Side-chain replacements in an antibody Fv designed against a FeoA family protein

The target is a FeoA family protein from Massilicoli timonensis, or possibly one domain of it.

Target sequence: MRADELASGACAKIAKIDVPAKLHDHFFHQGIYAGAKICFLRCAPLHDPLLFEIEGIFFAIRRKDAHQILLKE

The site spans a helix carrying Q30, the E55–G56 loop, and strands bearing R42, L51, I57 and F58, with P45 in a nearby loop. The binder is an antibody Fv, numbered sequentially along each chain.

Starting design: VH: QVQLQESGPGLVAPSQSLSITCTVSGFSLTSYSVNWVRQPPGKGLEWLGMIRYRGITNYNSALKSRLSISKDNSKSQVFLKMNSLHTDDTARYYCARSSDWGFFYWGQGTTVTVSS VL: DIVLTQSPASLSASVGETVTITCRASGNIEVLLAWYQQKQGKSPQLLVYYAFFLVDGVPSRFSGSGSGTQYSLKINSLQPDDFGSYYCQHGSAIWTFGGGTKLEIK

In silico complex, binder last:
Amino acid sequence: MRADELASGACAKIAKIDVPAKLHDHFFHQGIYAGAKICFLRCAPLHDPLLFEIEGIFFAIRRKDAHQILLKE
Amino acid sequence: QVQLQESGPGLVAPSQSLSITCTVSGFSLTSYSVNWVRQPPGKGLEWLGMIRYRGITNYNSALKSRLSISKDNSKSQVFLKMNSLHTDDTARYYCARSSDWGFFYWGQGTTVTVSS
Amino acid sequence: DIVLTQSPASLSASVGETVTITCRASGNIEVLLAWYQQKQGKSPQLLVYYAFFLVDGVPSRFSGSGSGTQYSLKINSLQPDDFGSYYCQHGSAIWTFGGGTKLEIK
């Protein structure tokens, strides 16, 4: 399952992060890696990006990048 | 009902340290991040930093060397410490709870004057 | 880090006029922008979130717009109660405010 496939309000744990290097480095600097809790909040008004809460930080992540965040079941 | 309330020293001398406490109610500090914001008299809002619900802190990069944010989850208190005070640190200091909307819940603020 | 540049810094207008306040971001913030009103001596109050949506109880004469790096708050038919300061805000791992706009009613 990938982060862009979460239902609104659903949470999961991250298995792997394969996003582009800039976003990956940003996550790493915030202590976000495999095992982190990710919750899908809602779509932005224009249906992209998706809004997540990850370890107490709010992120706007485009669907294509959220698809590269693999979740544990 | 969500509430935040700041308590600080009022008057502090330059070069000393500032300590402010934010007491929260209506939510758990283990579930929400809390932010510190200040406003000098007649000036704009400046974000200082936050403490995330697991205890990790993020700071305004310009002030990071002088700031420390901590909390006591069991007492529902968040603490701001700022070292090496200058007179331009005179401001109203707020705590606020973040959400994906921004900051809906604010304390009333506490005024701190840094003066000789 | 995102920097928000707000303009104008101050604005005088009459009751019944329409005003627009702008906020420019140093990078694309994907409509993750909030607007606040602050009355003299009071805490800031959230007006608009996600650039467009009004907080419950905010009059419909307020509207937010924008995309990418350019955002605006429009106030139609100014009322005396609209006097005060306005701030834009963006945040994720760090939060930042615009420099503010003082709105003075003539």

All structures and binding outcomes described here come from computation, and none has been measured. Each step is compared with the reference, the best design up to that point.

In the first step, heavy-chain F104→Y is predicted to be neutral for binding. Neither ring makes steady contact with the target from this CDR-H3 position, so the added hydroxyl appears to have no partner there. The starting design remains the reference.

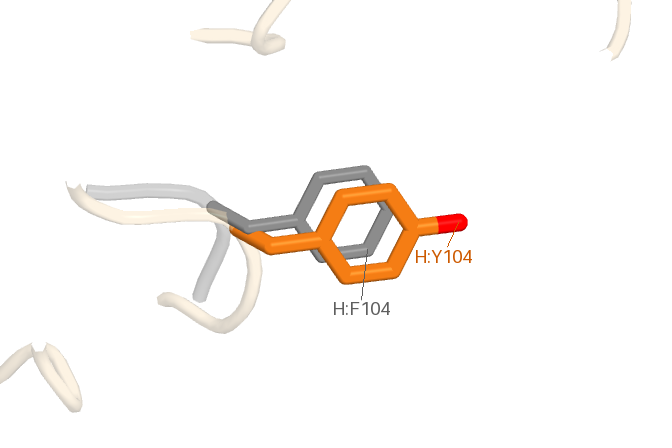
Heavy-chain F104→Y, with the old side chain gray and the new one orange; target residues, blue in these close-ups, are too distant to appear here. In every panel, a dashed line is a polar contact in that particular model; the text counts only contacts that most of the models share.

When heavy-chain S98→T is introduced into CDR-H3, predicted binding improves. Serine only grazes target F58, whereas threonine packs against it, plausibly through its extra methyl group. Heavy-chain W101 also gains contact with F58, while heavy-chain D100 loses its packing on F58 and L41. This variant becomes the reference.

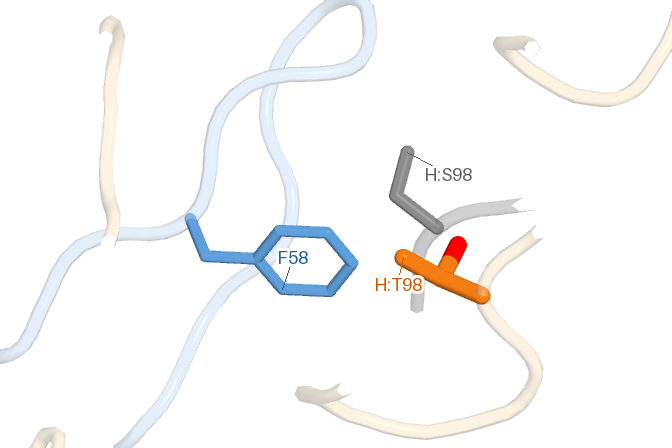
Heavy-chain S98→T beside target F58, with the old binder superimposed on the new pose.

The next step pairs heavy-chain R52→M and R54→F in CDR-H2: predicted binding worsens sharply. In the reference, R52 hydrogen-bonds to target Q30 and the E55 backbone, and R54 forms a salt bridge with E55. Hydrophobic side chains cannot supply these bonds, which may explain the loss, although the variant has no reliable pose and neither replacement is isolated. Both arginines stay.

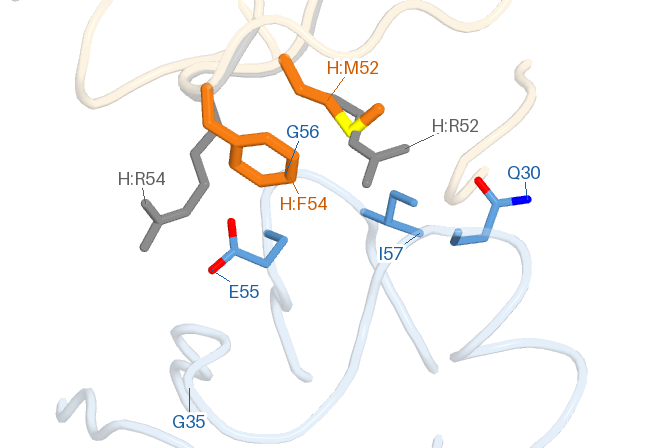
Heavy-chain R52→M and R54→F, overlaid on the earlier pose near target Q30, E55, G56 and I57.

Heavy-chain Y53→N with light-chain Y50→E is predicted to be strongly unfavorable and is discarded. Heavy-chain Y53 had packed against and hydrogen-bonded to the target's E55–G56 loop, while light-chain Y50, in CDR-L2, had covered target R42, C43, A44 and L51. The variant cannot be placed with confidence, so its contacts are unknown.

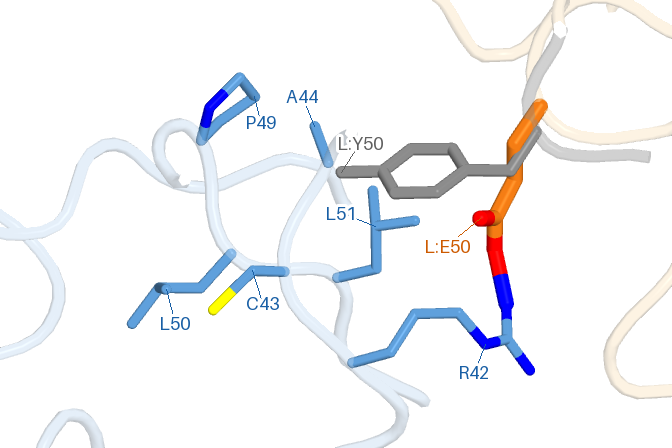
Light-chain Y50→E near target R42, C43, A44, P49 and L51.

When heavy-chain Y53→N is instead introduced with light-chain Y50→W, predicted binding holds steady. N53 only brushes the loop, but W50 still packs on target R42 and L51. Since both variants carry N53, the contrast points to light-chain position 50, where an aromatic face seems to suit this partly hydrophobic patch far better than a carboxylate. The reference is unchanged.

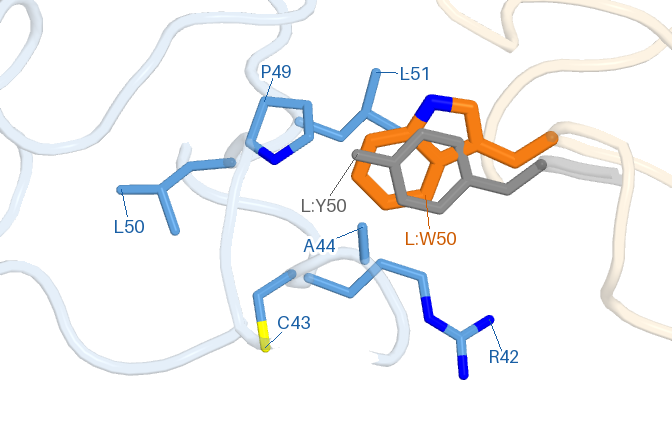
Light-chain Y50→W near target R42, C43, A44, P49 and L51.

Next comes light-chain F52→Y, also in CDR-L2: predicted binding improves. Both rings pack on target P45, a common pairing of aromatic and proline rings. No new hydrogen bond appears, so the contacts leave the gain unexplained. Y52 joins T98 in the reference.

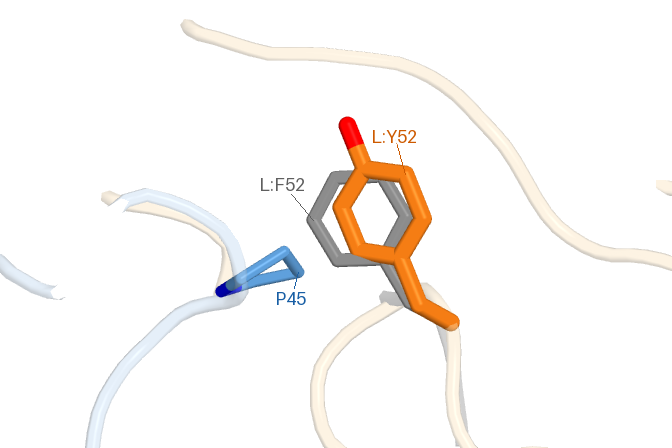
Light-chain F52→Y beside target P45.

Heavy-chain Y53→R is predicted to be unfavorable for binding. Arginine forms a salt bridge with target E53 and still packs on E55, but loses the tyrosine's backbone hydrogen bond and its packing on G56. Light-chain Y50 also loses contact with target C43, A44 and P49. The new charge pair apparently fails to offset these changes, and tyrosine is retained.

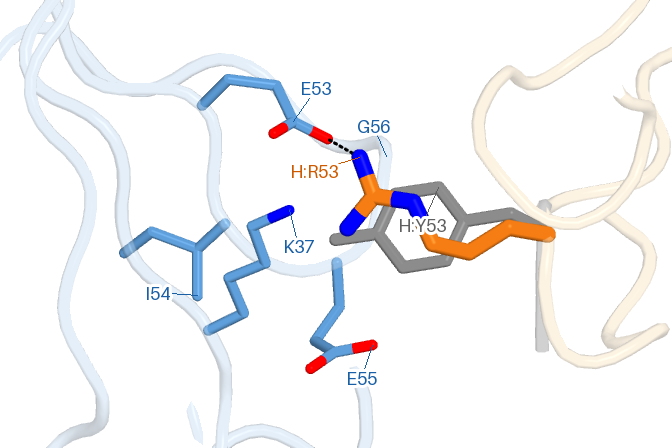
Heavy-chain Y53→R near target K37, E53, E55 and G56.

When heavy-chain M50→L is introduced into CDR-H2, predicted binding declines. Methionine lightly touches target G56 and I57, while leucine makes no steady contact. Heavy-chain R52, Y53 and N58 each lose a hydrogen bond to the target, suggesting that the flexible methionine supports the loop's position better than branched leucine. M50 stays.

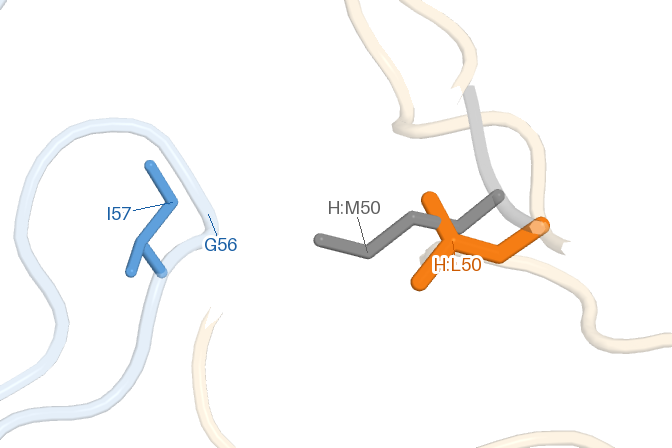
Heavy-chain M50→L near target G56 and I57.

The following step concerns light-chain A93→Q in CDR-L3: predicted binding worsens greatly. Both residues pack on target Q30 and I57, and elsewhere heavy-chain D100 loses its salt bridge with target R42. The longer side chain may shift the Fv by crowding a tight space, though the contacts do not establish this. Alanine is kept.

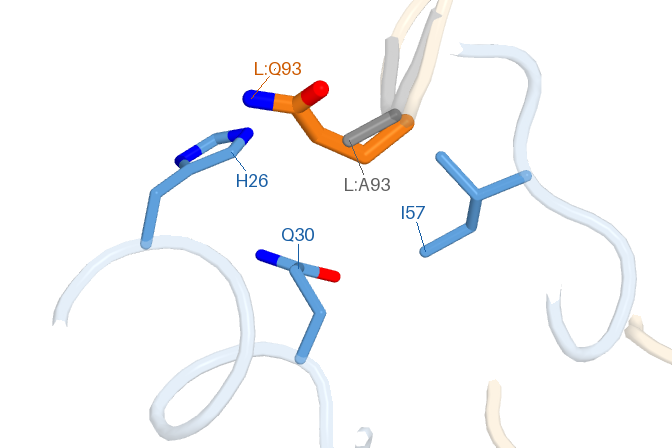
Light-chain A93→Q near target H26, Q30 and I57.

Heavy-chain S33→A together with heavy-chain Y53→R is predicted to be highly unfavorable, and neither is adopted. A33, in CDR-H1, lacks the serine's faint contact with target G56. R53 again pairs with target E53 but no longer packs on the E55–G56 loop, and light-chain Y49 loses a hydrogen bond to target R42. The drop exceeds that for Y53→R alone, so the serine hydroxyl may matter, at least alongside R53.

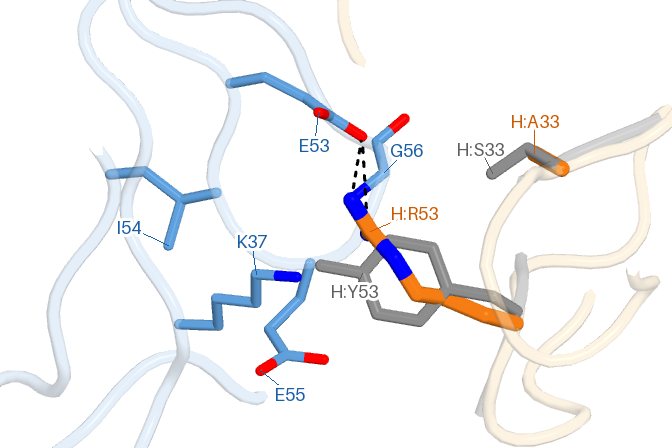
Heavy-chain Y53→R and S33→A near target K37, E53, E55 and G56.

When heavy-chain I56→R and F103→M are introduced together, predicted binding improves. I56, in CDR-H2, has no steady target contact, whereas the longer arginine packs on Q30 and G31 at the end of the target helix. CDR-H3 position 103 has no steady contact with either side chain. R56 offers the more visible explanation, but the two effects are not separated. Both enter the reference.

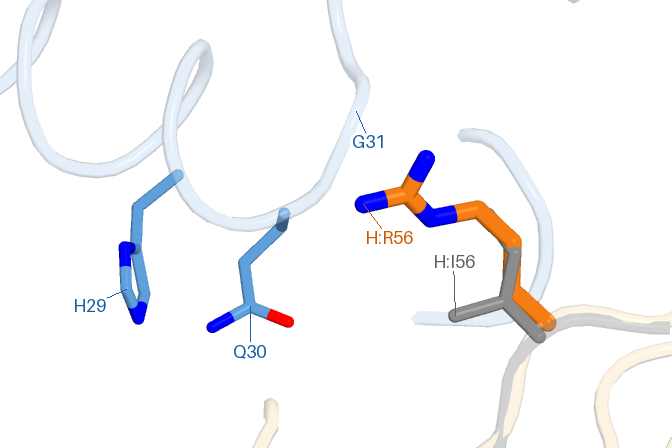
Heavy-chain I56→R near target H29, Q30 and G31.

Heavy-chain Y53→R is then combined with light-chain Y52→I: predicted binding worsens markedly. R53 once more bridges to target E53 while giving up G56, and heavy-chain W101 loses contact with target F58. I52 still packs on target P45. Arginine is already unfavorable alone, so the share due to isoleucine is uncertain. Both tyrosines remain.

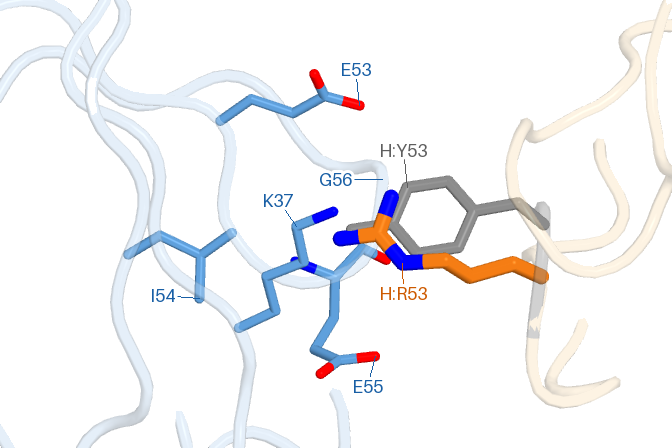
Heavy-chain Y53→R near target K37, E53, E55 and G56.

Heavy-chain S99→D in CDR-H3 is predicted to be very unfavorable for binding. Serine has no steady target contact, and aspartate just reaches target F58. Hydrogen bonds from heavy-chain Y53 to target G56 and from light-chain Y49 to target R42 disappear. A carboxylate beside a hydrophobic ring, and next to heavy-chain D100, is probably poorly accommodated. S99 stays.

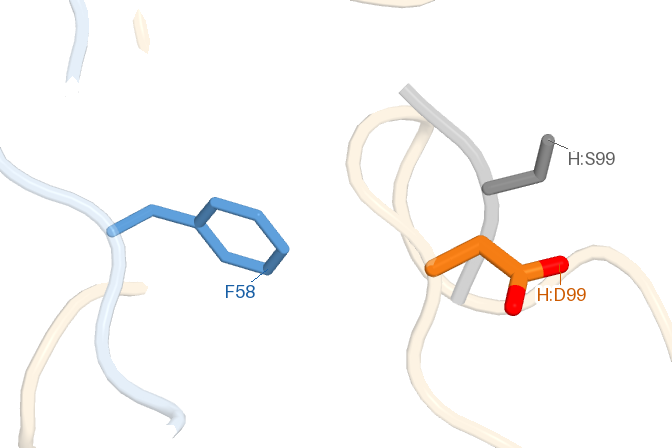
Heavy-chain S99→D beside target F58.

When heavy-chain N58→H is introduced into CDR-H2, predicted binding declines steeply. Asparagine hydrogen-bonds to target Q30, whereas histidine only skims Q30 and I57. Heavy-chain R56 gains backbone hydrogen bonds to target H29 and Q30, but heavy-chain Y53 loses its bond to G56 and light-chain A93 its packing on Q30. The compact amide seems to fit better and is retained.

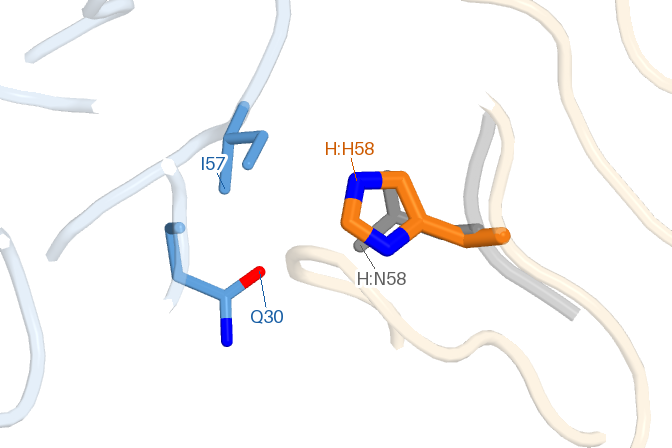
Heavy-chain N58→H near target Q30 and I57.

A further step joins light-chain E30→T in CDR-L1 with light-chain W95→M in CDR-L3: predicted binding holds. E30 packs on target A60, which T30 scarcely reaches, and M95 lacks the tryptophan's contact with target F58. Heavy-chain W101 also leaves F58, while heavy-chain D100 packs on target L41 but approaches the like-charged E53. The contacts do not explain this tolerance, and the reference stands.

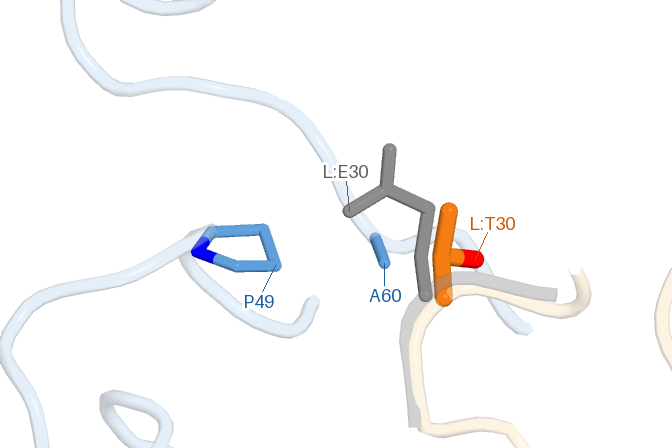
Light-chain E30→T near target P49 and A60.

The best design overall carries heavy-chain S98→T, I56→R and F103→M, plus light-chain F52→Y. It is predicted to bind far better than the starting design, with moderate confidence in the modelled interface.

Final design: VH: QVQLQESGPGLVAPSQSLSITCTVSGFSLTSYSVNWVRQPPGKGLEWLGMIRYRGRTNYNSALKSRLSISKDNSKSQVFLKMNSLHTDDTARYYCARTSDWGMFYWGQGTTVTVSS VL: DIVLTQSPASLSASVGETVTITCRASGNIEVLLAWYQQKQGKSPQLLVYYAYFLVDGVPSRFSGSGSGTQYSLKINSLQPDDFGSYYCQHGSAIWTFGGGTKLEIK

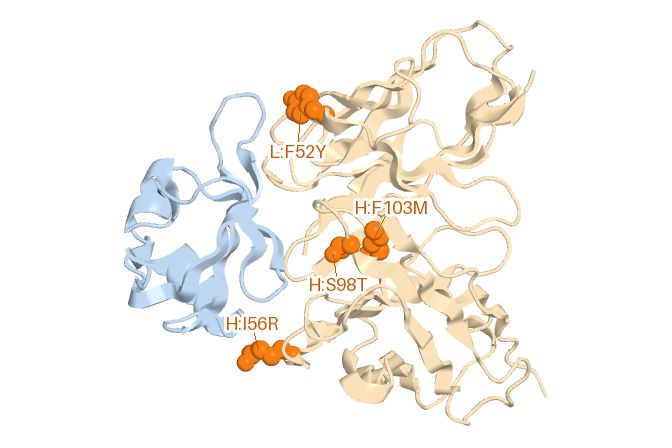
The final complex, with the target pale blue, the binder pale orange and side chains that differ from the start as orange spheres.

The predictions favor a polar CDR-H2 against target Q30 and the E55–G56 loop: heavy-chain R52 and N58 for hydrogen bonds, R54 for the salt bridge, and R56, gained together with M103, for reach toward the helix. Flexible M50 appears to support this arrangement. Heavy-chain position 53 favors tyrosine over arginine, although asparagine is tolerated alongside light-chain W50.

Elsewhere the predictions favor close packing: heavy-chain T98 against target F58, an aromatic ring at light-chain position 50 over R42 and L51, tyrosine at light-chain 52 on P45, and a small alanine at light-chain 93 beside Q30. They argue against acidic residues at light-chain 50 and heavy-chain 99, leucine at heavy-chain 50, histidine at heavy-chain 58, glutamine at light-chain 93, and making heavy-chain 52 and 54 both hydrophobic. Every variant that reaches target E53 with arginine at heavy-chain 53 is predicted to bind worse, despite the added salt bridge.